Target, non-specific lipid transfer protein GPI-anchored 29 from Arabidopsis thaliana: ASDCDTLVITLFPCLPFISIGGTADTPTASCCSSLKNILDTKPICLCEGLKKAPLGIKLNVTKSATLPVACKLNAPPVSACDSLPPASPPTANGQAPVWGSGWAPAPSPS

Starting antibody Fv: VH: EVTLKESGPALVKPTQTLTLTCTFSGFSLSTYKIAVGWIRQPPGKALEWLANINDRGIKYYNPSLKNRLTISKDTSKNQVVLTMTNMDPVDTATYYCARLGFLPADVWGQGTMVTVSS VL: DIQMTQSPSSLSASVGDRVTITCLASEDIKMALAWYQQKPGKAPKLLIYAAIFLYSGVPSRFSGSGSGTDYTLTISSLQPEDFATYYCQQVFTSSTTFGGGTKVEIK

Predicted complex (target, then binder):
């Protein structure tokens, strides 16, 4: 199964639309195609991406929630992420989100 | 405040094995989920990635060097170790370790110069 | 293995000049690109991540742009402390690669 970090990296083209201070009013085709791929393969990874702000990038909550609609895609509401179990084994309780830890699958799944 | 420091020999003879240690200060490898990478730079030349080890212990190696490289970590000593076998004068370079975020290396060690001379 | 072609390999410029440096990836890297500055005898410092975002403490005269395979670092008004070598790096794959570097020198 695909590692969420490899899928989340493909969403970087969405950052100009969804980040605080982002200048794009609409998502690009590259952004939307990556979102579709994640929704088609492992949609739980969107929840992981929302929790892993890279290097302190803050996401615009409103634009993040509207991203699937802006791409003309169906996705569960962002609130569905709150009802999911922790994505990692117990050793994943770090103090802050760390995006770089996901170059490869978490040790627990292996 | 996070710092990294490389340690190891400054001079190595051809065919010998180089062992470099990266020691972390300001946080614990056992507490934080971070990845560590090694990068080298021959004098006057470009940066070359060597190896990474992530928070789960998964290792990645530069394909052109992978038969010569071994990376490991010791969380009890707050250290990451790189071993490079069969050293040659072309391997003369400054060797850096770096903390890897999800993306790029955001904290670098000062580097250690390793000279390989016959 | 993704090749990163950086150009030019060197350039000469004066204080106040606008400088652009480009990196071309051999395949789409989805903006998973970083820019570094390195001064002689020092470790590289991160400038830009995710192709377009300034790292903490980096002056606003630095900017990154691009998508797909084509990426650019721009210094809008070159300062004396900006004479250095600049590197791009793709972090899209686990076999990450650096560009060859661009040395920015005093004209």
């Amino acid at each position: 199964a695909s590692d969420c970090d490899t899928l989340v990296i493909t969403l970087f083209p969405c950052l100009p639309f969804i980040s605080i201070g982002g200048t794009a009013d609409t998502p690009t085709a590259s952004c939307c195609s990556s979102l579709k791929n994640i929704l088609d393969t492992k949609p739980i990874c969107l929840c992981e991406g929302l929790k892993k702000a890279p290097l302190g990038i803050k996401l615009n909550v409103t634009k993040s929630a509207t991203l699937p609609v802006a791409c003309k895609l169906n996705a569960p509401p962002v609130s569905a992420c709150d009802s999911l179990p922790p994505a990692s084994p117990p050793t994943a309780n770090g103090q802050a989100p760390v995006w770089g830890s996901g170059w490869a699958p978490a040790p627990s799944p292996s | 405040e996070v710092t990294l420091k490389e340690s190891g020999p400054a001079l190595v003879k051809p065919t010998q094995t180089l062992t470099l240690t990266c020691t972390f200060s300001g946080f614990s490898l056992s507490t934080y989920k971070i990845a560590v990478g090694w990068i080298r730079q021959p004098p006057g030349k470009a940066l070359e990635w060597l190896a990474n080890i992530n928070d789960r212990g998964i290792k990645y190696y530069n394909p052109s060097l992978k038969n010569r490289l071994t990376i490991s970590k010791d969380t009890s000593k707050n250290q990451v170790v790189l071993t490079m076998t069969n050293m040659d004068p072309v391997d003369t370079a400054t060797y850096y370790c770096a903390r890897l975020g999800f993306l790029p290396a955001d904290v670098w060690g000062q580097g250690t110069m390793v000279t390989v001379s016959s | 293995d993704i090749q990163m072609t950086q150009s030019p390999s060197s350039l000469s410029a004066s204080v106040g000049d606008r400088v652009t440096i480009t990196c071309l990836a051999s395949e789409d890297i989805k903006m998973a690109l970083a820019w570094y500055q390195q001064k002689p005898g020092k470790a590289p410092k991160l400038l830009i991540y995710a192709a377009i975002f300034l790292y903490s403490g980096v002056p606003s005269r630095f900017s990154g742009s691009g998508s797909g395979t084509d990426y650019t670092l721009t210094i809008s008004s070159l300062q004396p402390e900006d004479f250095a070598t600049y590197y791009c790096q793709q972090v899209f794959t686990s076999s990450t690669t650096f560009g060859g570097g661009t040395k920015v020198e005093i004209k």

The site centred on the target's helical residues V8, I9, F12 and P13 and a loop carrying L55 and I57. Heavy-chain F102 lay against V8, I9 and F12, while the light chain covered F12, P13 and the loop. Numbering is sequential along each chain. All structures and outcomes were predictions, and none was checked by experiment.

## Step 1

Heavy-chain L103V with light-chain K30I and F92I came out far behind the start in the prediction. The original side chains had touched target F12, P13 and I9, respectively, and the lysine had hydrogen-bonded to target S30 and S34, which isoleucine cannot do. No reliable pose emerged to show which loss mattered.

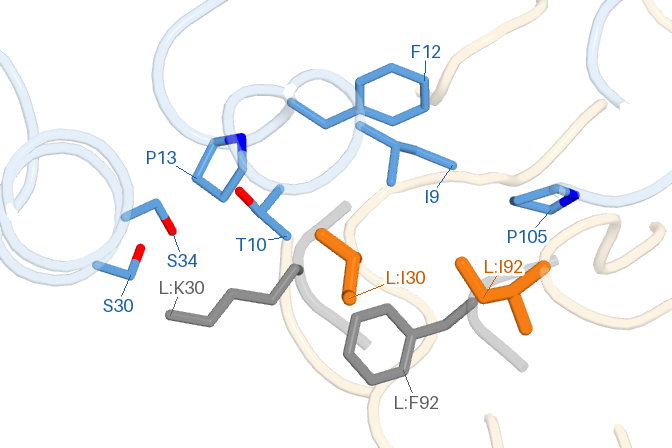
Light-chain K30I and F92I near target I9, P13, S30 and S34, with old side chains gray, new ones orange and target residues blue. Each close-up shows one of several predicted models, with close polar atoms joined by dashes; the text follows the consensus of the predictions, so the two can differ.

## Step 2

The prediction put heavy-chain D55Y and F102Y with light-chain F53Y far behind. Both phenylalanines had occupied largely nonpolar surfaces, the light-chain one beside target L15 and I57. Burying hydroxyls can be costly, but the uncertain pose left the cause unresolved.

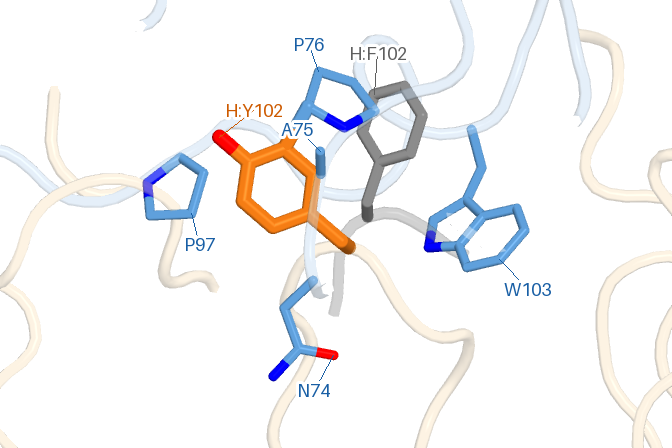
Heavy-chain F102Y near target N74, P76 and W103, with the old binder overlaid on the new pose.

## Step 3

Heavy-chain R56F, F102L and D106Y came out behind in the prediction. In a shifted pose, the new phenylalanine reached target A1 and S2, the leucine traded target I9 for K52, and the tyrosine stayed on target L55. Light-chain M31 also left target P13, so poorer coverage of the helix may have outweighed the gains.

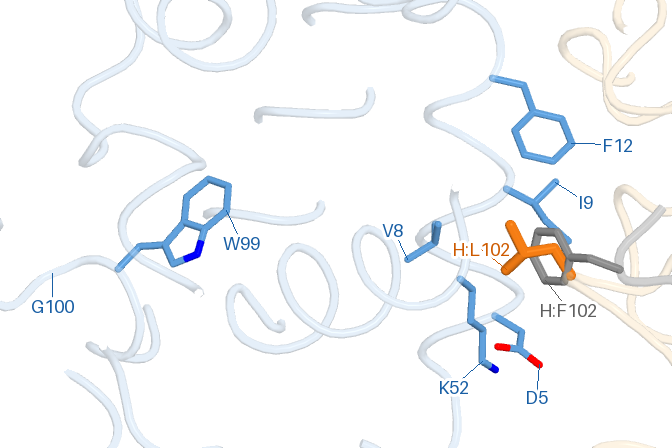
Heavy-chain F102L beside target V8, I9, F12 and K52.

## Step 4

Heavy-chain K33F and L103R came out ahead in the prediction and gave a new incumbent. The lysine had lacked a steady partner, whereas the phenylalanine lay against target D5, E48 and G49. As the pose shifted, the arginine met target I9 in place of the leucine's F12, and heavy-chain Y60 hydrogen-bonded to target D3. Broader packing plausibly helped, though neither change was tested alone.

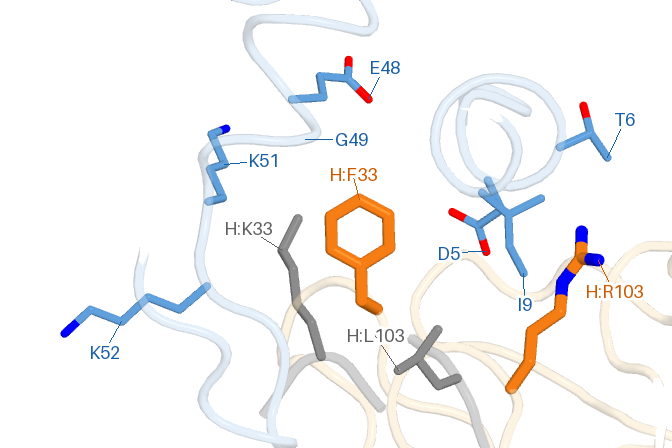
Heavy-chain K33F and L103R near target D5, I9 and E48, with the old binder overlaid on the new pose.

## Step 5

Heavy-chain F33M and F102I with light-chain V91G fell behind the incumbent in the prediction. The methionine lost target E48 and G49, and the isoleucine lost target D5, V8 and F12, although both reached target P54. Light-chain position 91 only grazed target I9 either way, suggesting that the missing rings mattered more.

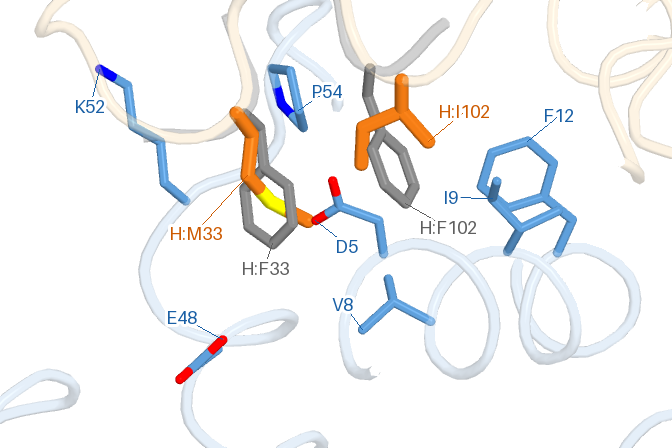
Heavy-chain F102I and F33M among target D5, I9, F12 and P54.

## Step 6

Heavy-chain F33M and F102N with light-chain F53Y finished far behind in the prediction. The methionine again lost target E48 and G49, and the small, polar asparagine left the hydrophobic helix face for target P54. New hydrogen bonds from the tyrosine to target S19 and the L15 backbone apparently could not compensate.

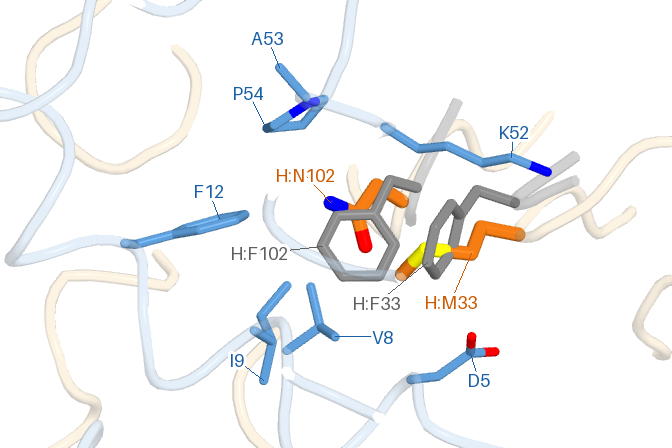
Heavy-chain F33M and F102N beside target D5, V8, F12 and P54.

## Step 7

Light-chain K30M, A50L and F92N came out far behind in the prediction, without a dependable pose. Methionine could not keep the lysine's bonds to target S30 and S34, leucine may have crowded target F12, and asparagine removed a ring from target I9 and T10.

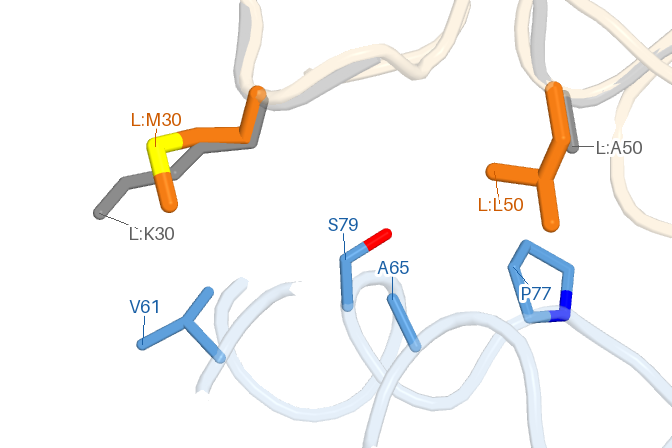
Light-chain K30M and A50L near target V61, A65 and P77, with the old binder overlaid on the new pose.

## Step 8

Heavy-chain D55Y and F102Y drew level with the incumbent in the prediction and were not kept. Heavy-chain Y55 gained a hydrogen bond to target E48, while heavy-chain Y102 spread onto the loop and bonded to the backbone of target G49 and K52. Hydrogen bonds lost elsewhere, to target D3 and S30, may have offset this.

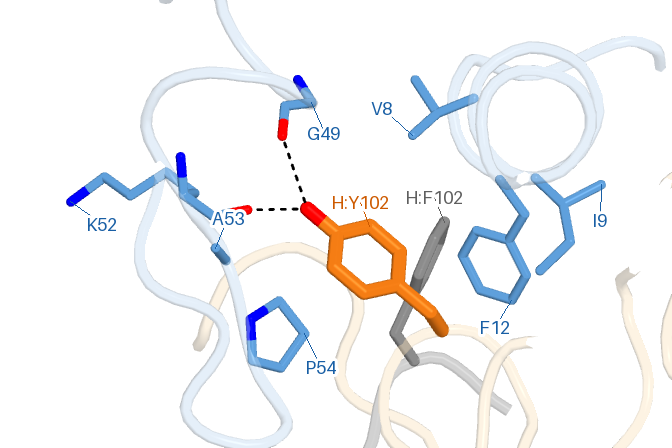
Heavy-chain F102Y among target F12, G49, K52 and P54.

## Step 9

The prediction left heavy-chain Y60W with light-chain K30I and Y49S far behind. The replaced residues had hydrogen-bonded to target D3, S30, S34 and the L55 backbone, and light-chain Y49 had covered target L55 and I57. Serine offers much less surface, but without a trustworthy pose the effects could not be separated.

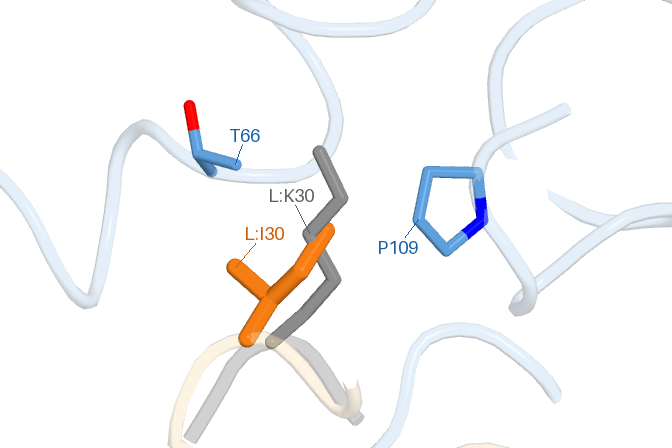
Light-chain K30I near target T66 and P109, with the old binder overlaid on the new pose.

## Step 10

Heavy-chain D55Y, G101D and F102Y came out far ahead in the prediction, and all were carried forward. Where glycine had only brushed the loop, aspartate formed a salt bridge with target K52 and a hydrogen bond to the target L55 backbone. The tyrosines again bonded to target E48 and the K52 backbone. Only heavy-chain G101D distinguished this variant from step 8, so it accounted for the gain in this background, probably by anchoring the loop with a complementary charge.

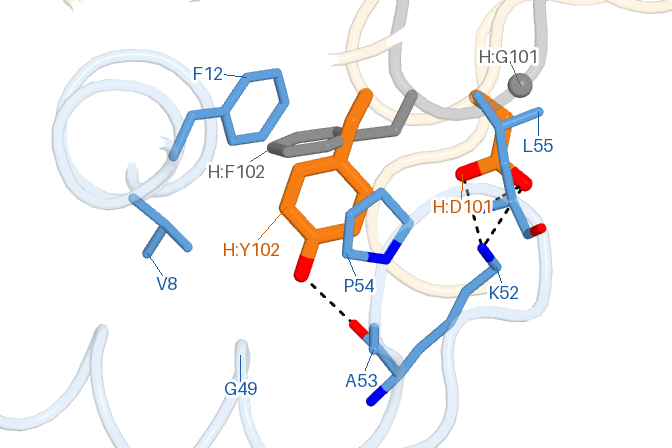
Heavy-chain F102Y and G101D beside target F12, K52, P54 and L55.

## Step 11

Heavy-chain F33W and N54R with light-chain A32M landed far behind in the prediction. Each enlarged a residue already in contact: the phenylalanine with target V8 and E48 among others, the asparagine with target D3 and D5, and the alanine with target F12. Crowding was plausible, though no reliable pose showed it.

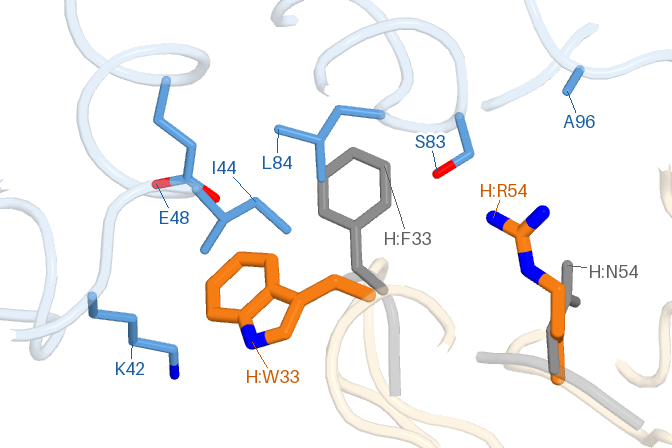
Heavy-chain F33W and N54R near target K42, I44 and E48, with the old binder overlaid on the new pose.

## Step 12

The prediction placed heavy-chain Y32K, R56Y and P104Q ahead, making this the incumbent. The lysine took over the arginine's salt bridge to target E48, while the new tyrosine settled against target S2 and D3. The glutamine gave up proline's contact with target L55. Keeping a charge pair while covering the target's N-terminus may have explained the joint gain.

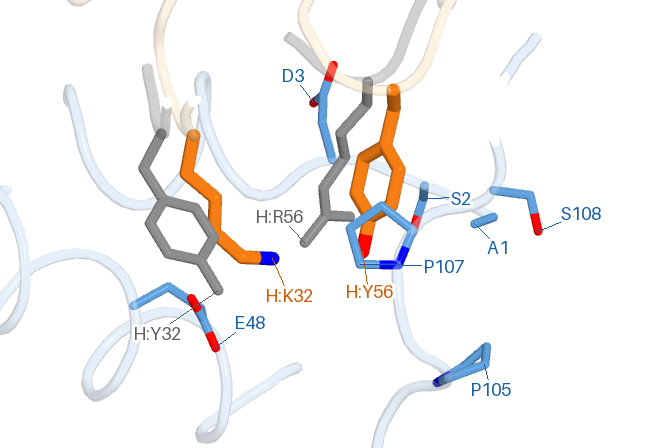
Heavy-chain R56Y and Y32K beside target S2, D3 and E48.

## Step 13

Heavy-chain F33M and Y56R with light-chain F53Y came out level in the prediction, so the incumbent stayed. The methionine retained only target D5 and V8. The arginine paired with target D3 but approached the like-charged target K42, and the tyrosine bonded to the target L15 backbone. New polar contacts may have balanced the lost packing.

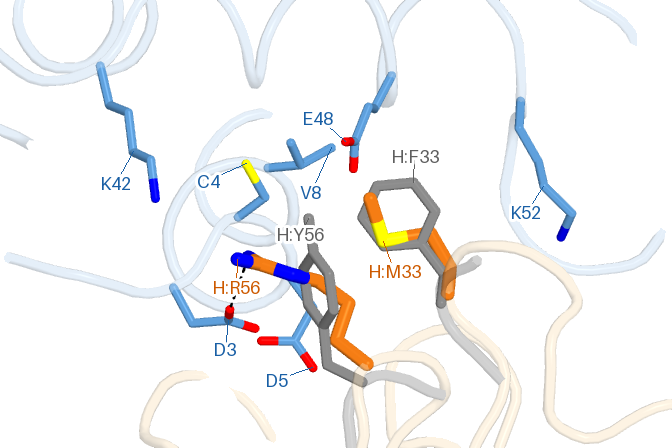
Heavy-chain F33M and Y56R among target D3, D5, V8 and K42.

## Step 14

With heavy-chain Y56R and D101Q, the design fell behind in the prediction. The glutamine still touched target L55 but lost the backbone bond there and the salt bridge to target K52. The arginine left target S2 and D3 and sat near K42. Since step 13 had tolerated that arginine, losing the aspartate seemed the likelier cause.

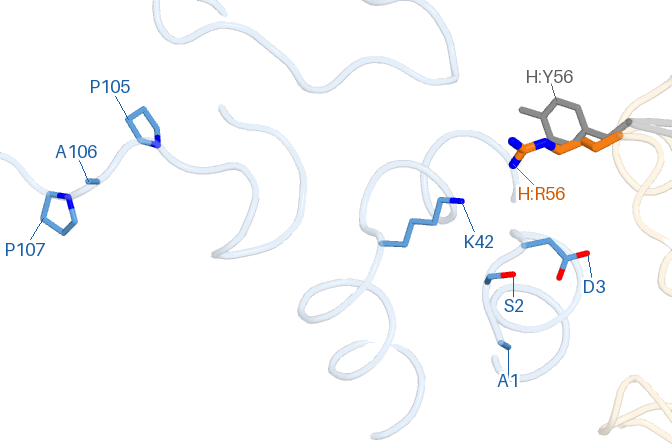
Heavy-chain Y56R near target S2, D3 and K42.

## Step 15

Light-chain K30Y, A32W and Y49G came out far behind in the prediction and could not be placed with confidence. The changes removed the lysine that bonded to target S30, S33 and S34, added bulk where alanine had met target F12, and took a ring off target P54, L55 and I57. Any of these could have contributed.

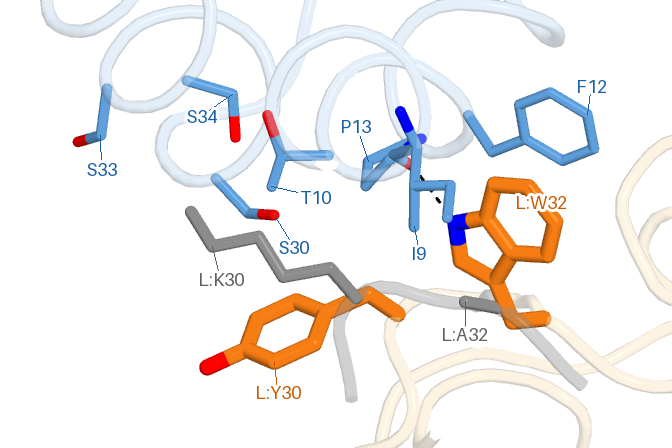
Light-chain K30Y and A32W near target F12, P13, S30 and S34.

## Step 16

Heavy-chain K32D and Y56R with light-chain Y55H roughly tied the incumbent in the prediction and were set aside. The aspartate faced the like charge of target E48, but the arginine took up that salt bridge, perhaps compensating. The histidine kept little of the tyrosine's contact with target L55.

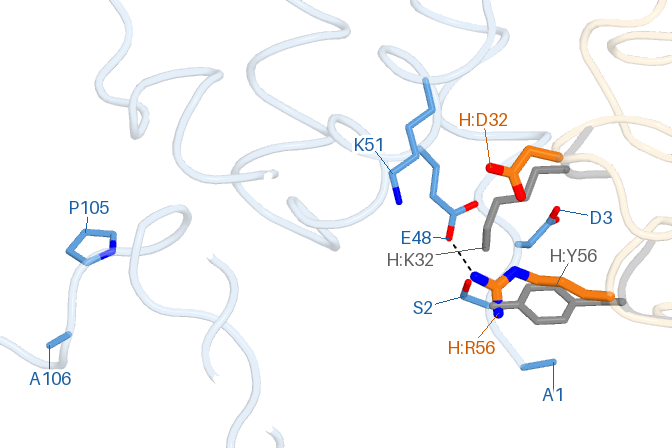
Heavy-chain Y56R and K32D near target D3, E48 and K51.

## Step 17

Heavy-chain I34V and Y56R with light-chain F53Y finished level in the prediction, leaving the incumbent in place. The valine lost only a marginal contact with target K52. The arginine and tyrosine bonded to the backbone of target S2 and L15, respectively, with no evident net benefit.

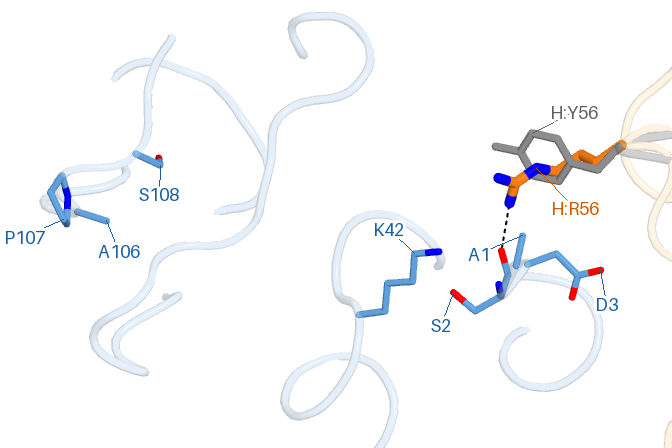
Heavy-chain Y56R beside target S2, D3 and K42.

## Final design and site preferences

The best design came from step 12 and stood far ahead of the start in the prediction, with a confidently modelled interface. It carried heavy-chain Y32K, K33F, D55Y, R56Y, G101D, F102Y, L103R and P104Q.

Final Fv: VH: EVTLKESGPALVKPTQTLTLTCTFSGFSLSTKFIAVGWIRQPPGKALEWLANINYYGIKYYNPSLKNRLTISKDTSKNQVVLTMTNMDPVDTATYYCARLDYRQADVWGQGTMVTVSS VL: DIQMTQSPSSLSASVGDRVTITCLASEDIKMALAWYQQKPGKAPKLLIYAAIFLYSGVPSRFSGSGSGTDYTLTISSLQPEDFATYYCQQVFTSSTTFGGGTKVEIK

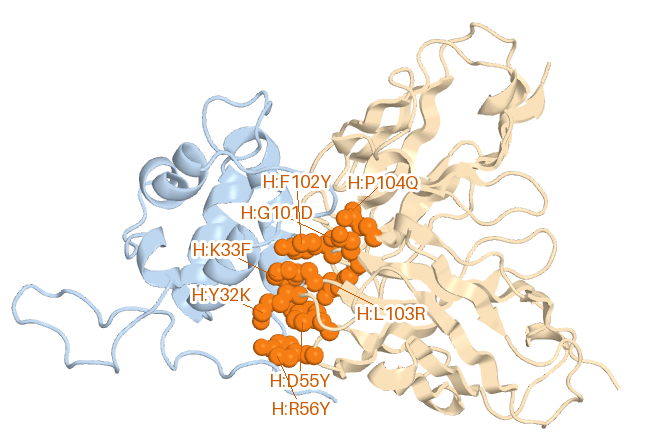
The final complex, with the target pale blue, the binder pale orange and side chains that differ from the start as orange spheres.

The predictions favored an aspartate at heavy-chain 101, facing target K52 and the L55 backbone, next to an aromatic ring at heavy-chain 102 over target V8, I9 and F12. Phenylalanine at heavy-chain 33 spanned target D5 and E48, although methionine was tolerated in one combination. The target's acidic edge suited a positive partner for E48, from heavy-chain 32 or 56, and hydrogen-bond donors for D3 and D5 at heavy-chain 54, 55 and 60.

On the light chain, the predictions favored keeping K30 by the target's serines, small residues at 32 and 50 against target F12, and rings at 49, 53 and 92, though this evidence came from grouped changes. Choices to avoid, on similarly grouped evidence, were replacing light-chain K30, shrinking light-chain Y49, enlarging those light-chain alanines, neutralizing heavy-chain D101 and removing the ring at heavy-chain 102.